The target was translation initiation factor IF-3 from Lactobacillales, possibly a single domain of it. Its modelled site consisted mainly of strands and adjoining loops, with a small contribution from a helix.

Target sequence: MFSRKNNEGVKTIAKKDLFINNEIRVREVRLIGLDGEQLGIKPLAQAQAIADDANVDLVLIQPQATPPVARIMDYGKFKFEYQKKQKNNVRSKALLPLKKSV

Starting binder, an antibody Fv: VH: QVQLVQSGAEVKKPGASVKVSCKASGYTFTDYGINWMRQAPGQGLEWMGTISAYSGETKYADKFQGRVTFTLDTSISTAYMELSRLRSDDTAVYYCARDIKYGWALGYWGQGTLVTVSS VL: DVVMTQSPLSLPVTLGQPASISCRSSQSLLDSIGESQLHWYLQKPGQSPQLLIYKASNRASGVPDRFSGSGSGTDFTLKISRVEAEDVGVYYCMQSVQGPTTFGQGTKLEIK

Predicted structure:
Amino acid sequence: MFSRKNNEGVKTIAKKDLFINNEIRVREVRLIGLDGEQLGIKPLAQAQAIADDANVDLVLIQPQATPPVARIMDYGKFKFEYQKKQKNNVRSKALLPLKKSV
Amino acid sequence: QVQLVQSGAEVKKPGASVKVSCKASGYTFTDYGINWMRQAPGQGLEWMGTISAYSGETKYADKFQGRVTFTLDTSISTAYMELSRLRSDDTAVYYCARDIKYGWALGYWGQGTLVTVSS
Amino acid sequence: DVVMTQSPLSLPVTLGQPASISCRSSQSLLDSIGESQLHWYLQKPGQSPQLLIYKASNRASGVPDRFSGSGSGTDFTLKISRVEAEDVGVYYCMQSVQGPTTFGQGTKLEIK
């Protein structure tokens, strides 16, 4: 299991860095769209292409499902919103992931 | 309309095998997995496993591993469940089911296939 | 395996009165983005199960608004605000957060 929780000191254990994009190591995923619509079971490369075309991330949200479930979503925004809920006072200064098309 | 239509009831003797079909219509068959459940008379629902209609990959519940096989015929949008070495406690209604579009809860179920195993 | 425990197992209800069914899981049903993968089904006599509620609180298409779901994590409730004769059957909760998929034992709702 991939788990990397580190933050400002001793905080809640609610974490997490989910596996995204090139960190994902499965052959196929159940793909969930931006609005929660299931887009079908896709090979990983096709799922990543759909996320790239939408200029968002591919995020593994249910790694223990069969097949694993991934969602296309703005992961930076998700982390910002998640952290905001945990602290009740998160400024809008979010770390912007620089997504450059290469 | 999404429909799953299963094959008819079967009566089998202990030690035999049974193969239940599940014909899908109203959607792109390869986009969704098919899950199999069973329900013994007067009992609750039990998940047997799933098959990806895209890749054919299977996952079986431990209880059935080695006795159950899921297969597909994508040319006719049909999934199959074969259970071998039948015992009297395999008497049950067997169901196939597919996820809903806006989630992965089992939203579309076949009508069920009664399999009776008796001496 | 995630164990799903329903209560009560038998629920006689007077027509027109509310009903409530509890489902508890042996471990959290939250997925990685914080949604509970807990679903409710009704199996009417002689029929296949039909989905009522998905992801704890979302009504499936065509399900009347007298059905509602609540809860998160490990404790969940299905409520029927006003029981009708067509609500008779066995109610199941199911989790889909990890394999194997598991169901509660069922709650048989009857009109008394």

All structures and outcomes described here were predicted by computation, and none was verified by measurement. Binder residues carry the prefix H: (heavy chain) or L: (light chain), target residues carry none, and numbering is sequential along each chain. Each variant was made from the running best, initially the starting binder, and its replacements were carried forward only if it ranked higher.

## Variant 1: H:E57→P

H:E57, in CDR-H2, formed a salt bridge with R27 while lying near the like-charged E28. The proline variant, set against the running best, was a weaker predicted binder. It could not be placed reliably on the target. Loss of the salt bridge probably outweighed any relief of repulsion, and proline may also have strained the backbone.

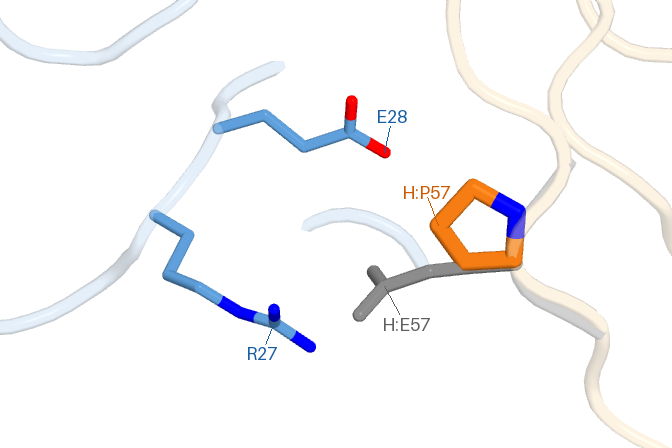
H:E57→P is overlaid on the earlier pose, with the old side chain gray, the new one orange, and target residues R27 and E28 blue. In every panel, a dashed line is a polar contact in that particular model; the text counts only contacts that most of the models share.

## Variant 2: L:I33→M

L:I33, in CDR-L1, rested against a hydrophobic patch of I61, M73 and F78. Methionine was evaluated for its effect on binding, and the computed call was neutral. It reached the same residues, suggesting that the patch accepted either a branched or an unbranched nonpolar side chain.

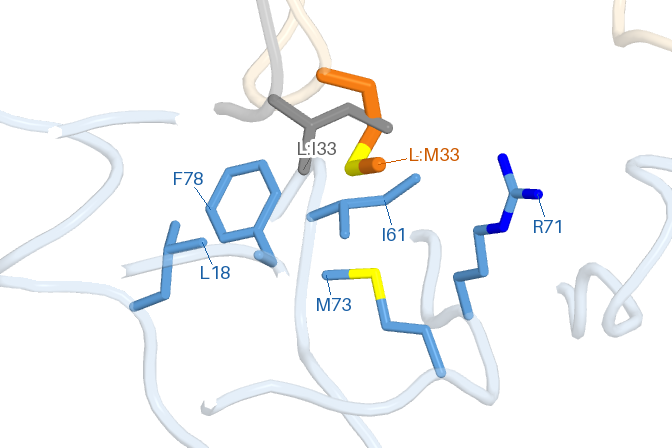
L:I33→M is shown with L18, I61, R71, M73 and F78.

## Variant 3: H:D99→N

H:D99, in CDR-H3, made a salt bridge with R30. With asparagine there, the verdict was that predicted binding worsened. No dependable pose emerged. Because asparagine keeps roughly the shape of aspartate without its charge, the charge was probably what mattered.

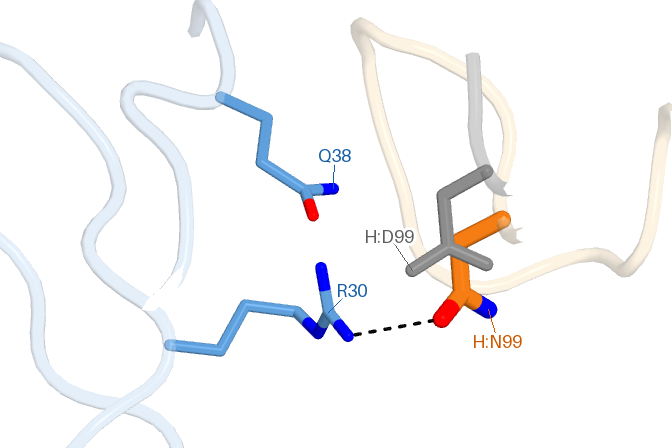
H:D99→N is shown with R30 and Q38.

## Variant 4: H:E57→L

Leucine replaced the CDR-H2 glutamate that paired with R27. With it in place, the target was predicted to be engaged worse than by the running best. The binding geometry was uncertain. Leucine lacks the backbone restrictions of proline, so the missing acid was the simplest explanation for both results.

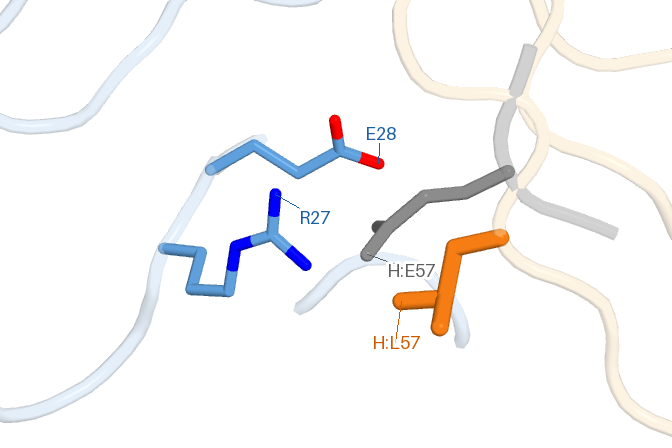
H:E57→L is shown beside R27 and E28.

## Variant 5: H:K59→S

H:K59, in CDR-H2, lay against T66. Introducing serine was expected to make binding no different. The shorter residue still touched T66, implying that this contact needed neither the length nor the charge of lysine.

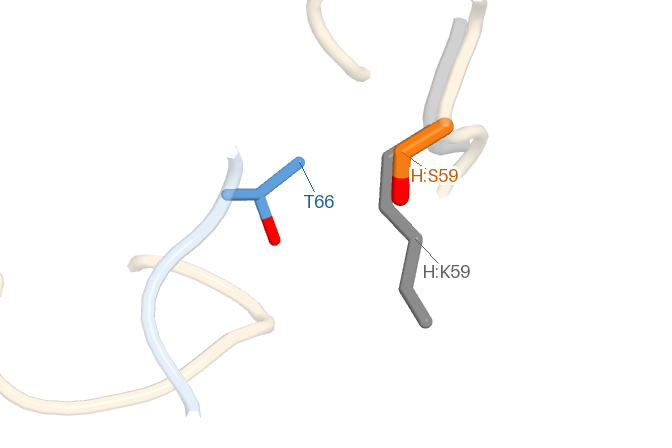
H:K59→S is shown with T66.

## Variant 6: H:Y102→N

H:Y102, in CDR-H3, leaned on E37. Asparagine at this position yielded a predicted binder equivalent to the running best. It only grazed E37, so the packing of the tyrosine apparently contributed little.

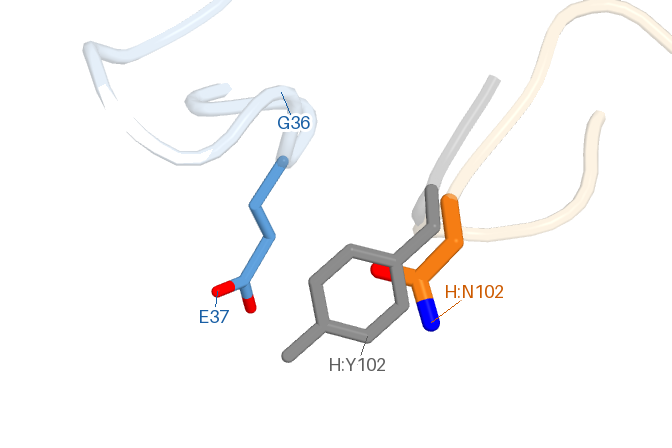
H:Y102→N is shown beside G36 and E37.

## Variant 7: H:W104→Y

H:W104, in CDR-H3, covered R30, I32 and V69. Set against the running best, the tyrosine variant was modelled as an equivalent binder. It kept those contacts and also reached Q62. In this setting, a smaller aromatic ring seemed able to cover the surface adequately.

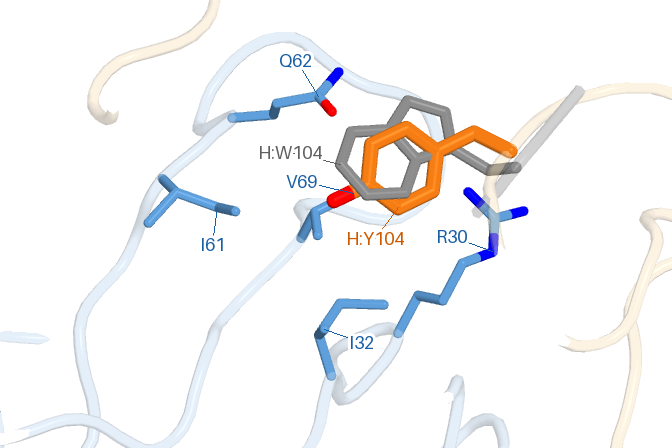
H:W104→Y is shown with R30, I32, I61, Q62 and V69.

## Variant 8: L:T101→Y

L:T101, in CDR-L3, had no consistent contact with the target. Tyrosine was evaluated in its place, and the predicted effect on binding was favorable. It formed a hydrogen bond to the backbone of T66, probably because its long, rigid side chain carried a hydroxyl across a gap that threonine could not span. This variant became the running best.

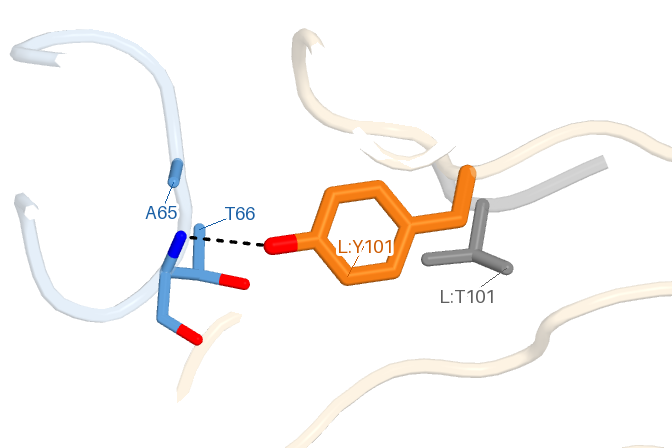
L:T101→Y is shown with A65 and T66.

## Variant 9: H:D99→F

Phenylalanine replaced the CDR-H3 aspartate that paired with R30. The computed verdict was that binding worsened greatly. No reliable pose was found. The replacement removed the charge facing R30, and its bulky ring may also have crowded a polar site.

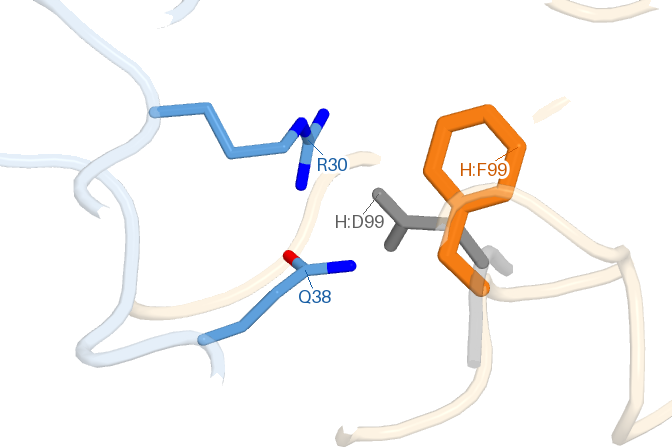
H:D99→F is shown with R30 and Q38.

## Variant 10: H:D99→R

Arginine reversed the charge of the same partner of R30. With it in place, predicted engagement of the target was far worse than by the running best. The complex was poorly defined, but repulsion from R30 was a plausible cause. The amide, aromatic and basic replacements together pointed to a need for a compact acid here.

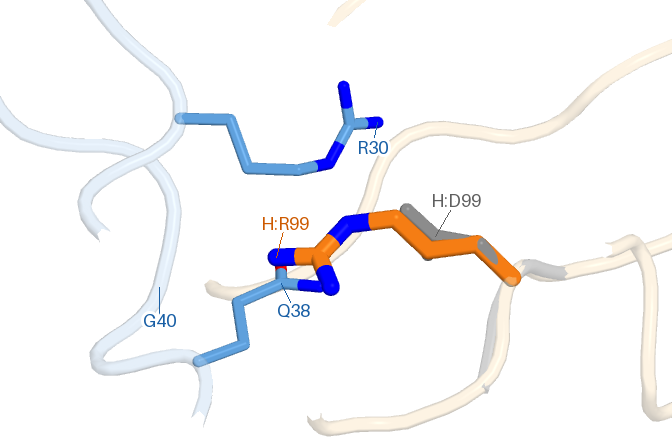
H:D99→R is overlaid on the earlier pose, with R30, Q38 and G40.

## Variant 11: H:T50→S and L:Q98→T

H:T50, in CDR-H2, contacted T66, and L:Q98, in CDR-L3, lay against Q64. Making both replacements was expected to leave binding about the same. The pose shifted, with H:S50 only brushing T66 and L:T98 forming a hydrogen bond to Q64. The changes may have offset each other, or each may have mattered little.

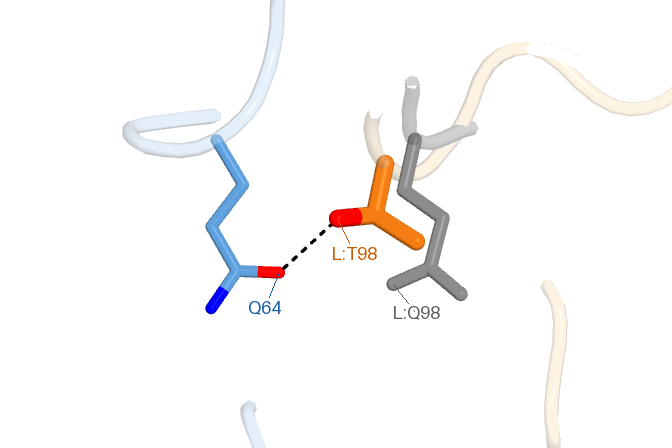
L:Q98→T is shown with Q64.

## Variant 12: H:Y54→K

H:Y54, in CDR-H2, sat against I41 and P43. Lysine yielded a binder computed to match the running best. It retained contact with I41, plausibly through its aliphatic stem, and losing P43 carried no evident net cost.

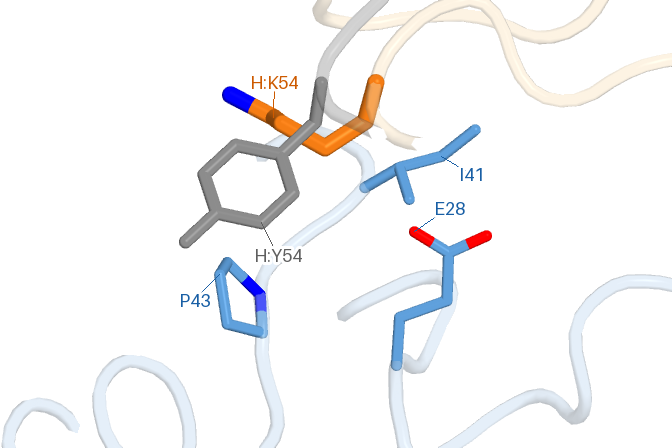
H:Y54→K is shown with E28, I41 and P43.

## Variant 13: H:D31→S and L:I33→D

H:D31, in CDR-H1, touched G40 and shared a backbone hydrogen bond with I41, while L:I33 occupied the patch of I61, M73 and F78. Set against the running best, the double variant was a far weaker predicted binder. It had no trustworthy pose. Placing a carboxylate against a hydrophobic patch was a plausible penalty, since burying a charge is costly, but the effects of the two replacements were not separated.

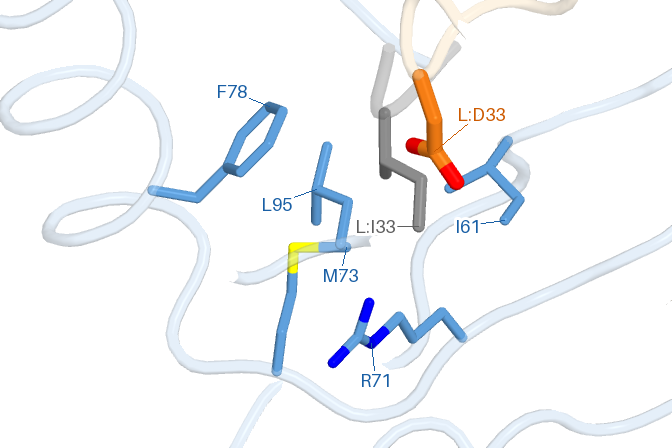
L:I33→D is shown with I61, R71, M73, F78 and L95.

## Variant 14: H:W104→M

In the running best, H:W104 contacted R30, Q62 and V69. Methionine was evaluated, and the call on predicted binding was neutral. It kept R30 and V69 but lost Q62, which instead gained packing and a hydrogen bond from L:Q37 and a hydrogen bond from the backbone of L:S96. The light chain may thus have compensated for the smaller side chain.

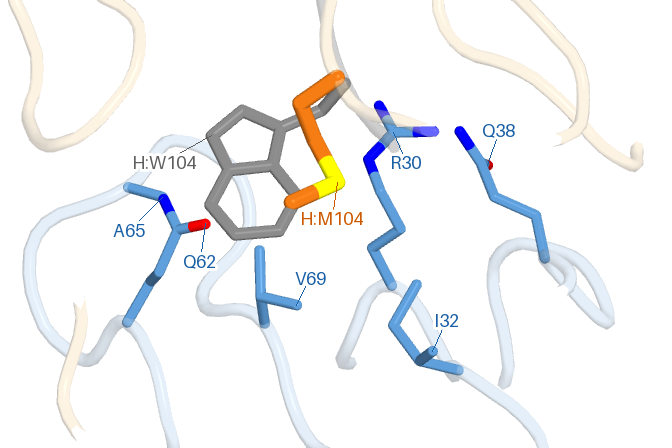
H:W104→M is shown with R30, I32, Q38, Q62, A65 and V69.

## Variant 15: L:S32→G

L:S32, in CDR-L1, touched L18 and I61 and hydrogen-bonded to the I61 backbone through both its main chain and its hydroxyl. The verdict for glycine was that predicted binding improved greatly. L:G32 gave up the side-chain contacts, kept the backbone bond to I61 and added one to Q62, while H:W104 gained contact with I61. Removing the side chain probably let the loop settle more closely against this strand. The variant became the running best.

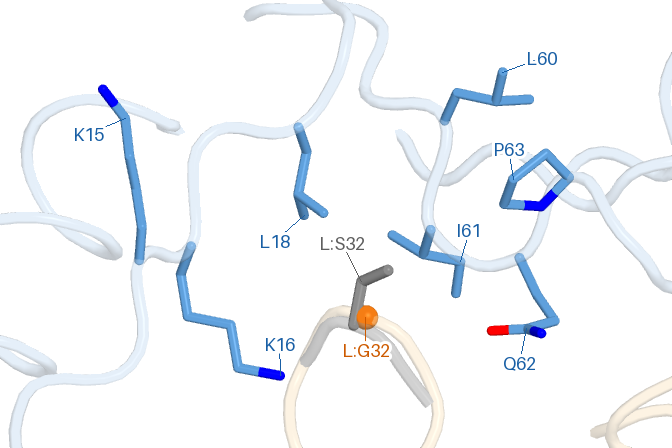
L:S32→G is shown with K15, K16, L18, L60, I61, Q62 and P63.

## Variant 16: H:W104→Y

Tyrosine again replaced H:W104, which now contacted R30, I61, Q62 and V69. With it in place, the target was predicted to be engaged far worse than by the running best.

H:Y104 kept R30 and V69 but exchanged I61 and Q62 for A65 and P67, and hydrogen-bonded to the backbones of T66 and P67. Q62 gained contacts with L:Q37 and L:S96 but lost its hydrogen bond with L:G32 and its packing with L:V97. The bond between H:G103 and Q38 also disappeared. The same replacement had been neutral before L:Y101 and L:G32 were present, suggesting that the newer arrangement depended more on tryptophan.

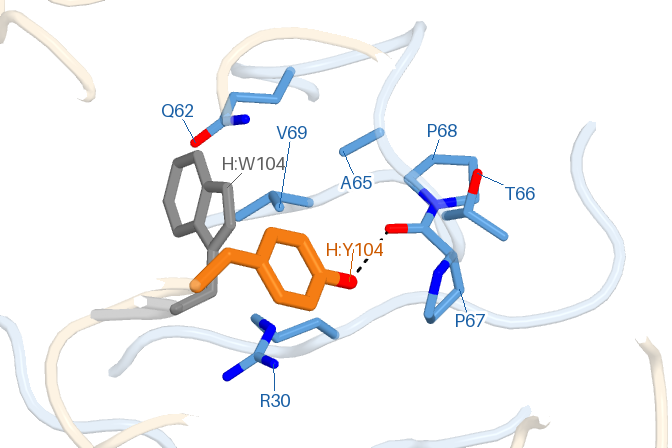
H:W104→Y is shown with R30, Q62, A65, T66, P67, P68 and V69.

## Variant 17: H:Y54→A and H:G103→K

H:Y54 lay against I41 and P43, and H:G103, in CDR-H3, made a backbone hydrogen bond to Q38. Applied together, the replacements yielded a far looser predicted binder. H:A54 retained only I41, and H:K103 scarcely reached Q38. Although H:K101 gained a backbone bond to Q38, H:D31 lost G40 and H:W104 lost R30 and I61. A long side chain in place of glycine may have displaced CDR-H3, but a contribution from the alanine could not be excluded.

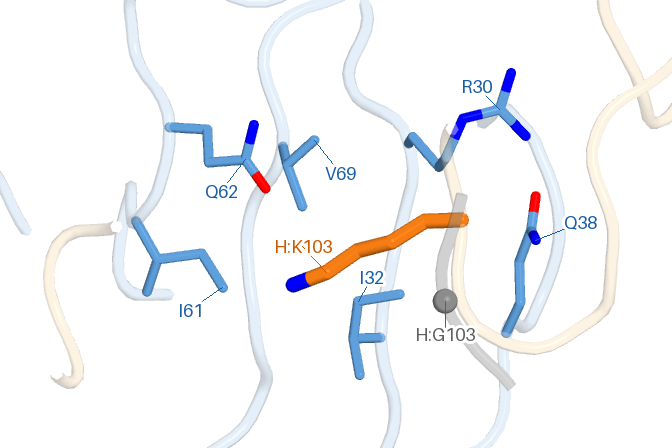
H:G103→K is shown with R30, I32, Q38, I61, Q62 and V69.

## Variant 18: H:A53→G and H:Y102→H

H:A53, in CDR-H2, made no persistent target contact, while H:Y102 rested on G36 and E37. Adding both replacements was expected to make binding tighter, and the variant became the running best. H:G53 lightly touched I41, and H:H102 kept E37 but not G36. These small contact changes did not explain the gain, and neither replacement could be credited alone.

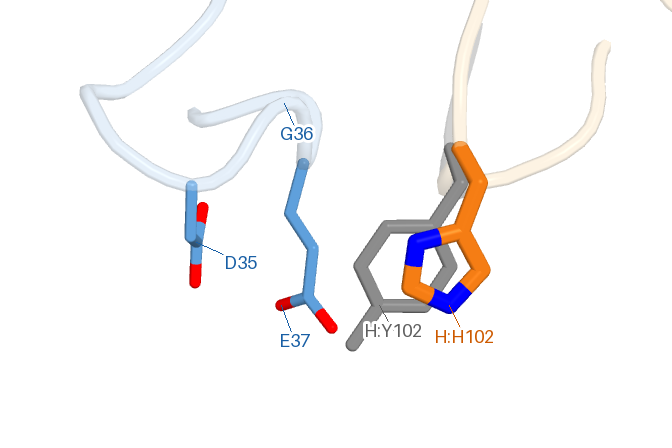
H:Y102→H is shown with D35, G36 and E37.

## Final design

Variant 18 was the overall best, carrying L:T101→Y, L:S32→G, H:A53→G and H:Y102→H. It was predicted to bind far better than the starting design, and its interface was modelled with confidence.

Final sequence: VH: QVQLVQSGAEVKKPGASVKVSCKASGYTFTDYGINWMRQAPGQGLEWMGTISGYSGETKYADKFQGRVTFTLDTSISTAYMELSRLRSDDTAVYYCARDIKHGWALGYWGQGTLVTVSS VL: DVVMTQSPLSLPVTLGQPASISCRSSQSLLDGIGESQLHWYLQKPGQSPQLLIYKASNRASGVPDRFSGSGSGTDFTLKISRVEAEDVGVYYCMQSVQGPYTFGQGTKLEIK

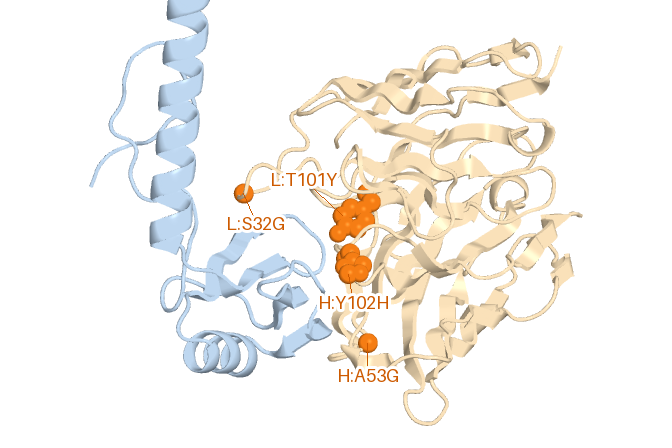
The final complex is shown with the target pale blue, the binder pale orange, and side chains that differ from the start as orange spheres.

## What the predictions favored

The predictions favored acids opposite the target's arginines, with H:D99 facing R30 and H:E57 facing R27. They also favored a nonpolar residue, isoleucine or methionine, at L:33 against I61, M73 and F78. Tryptophan suited H:104, where it spanned R30, I61, Q62 and V69, and tyrosine at L:101 supplied the reach to hydrogen-bond with T66.

Much of the remaining interface ran through the binder's backbone, joining H:D31 to I41, CDR-H3 to Q38, and the light-chain loops to I61, Q62 and Q64. Glycine was preferred at L:32 and appeared prudent to retain at H:103, while H:G53 and H:H102 were favored as a pair. H:54, H:59 and H:102 each tolerated a quite different polar side chain.

The results argued against removing either salt-bridging acid, and especially against a bulky or basic residue at H:99. Less directly, they argued against a charge on the hydrophobic patch or a long side chain at H:103. They also cautioned against assuming that a replacement tolerated at H:104 would remain so once the neighboring loops had changed.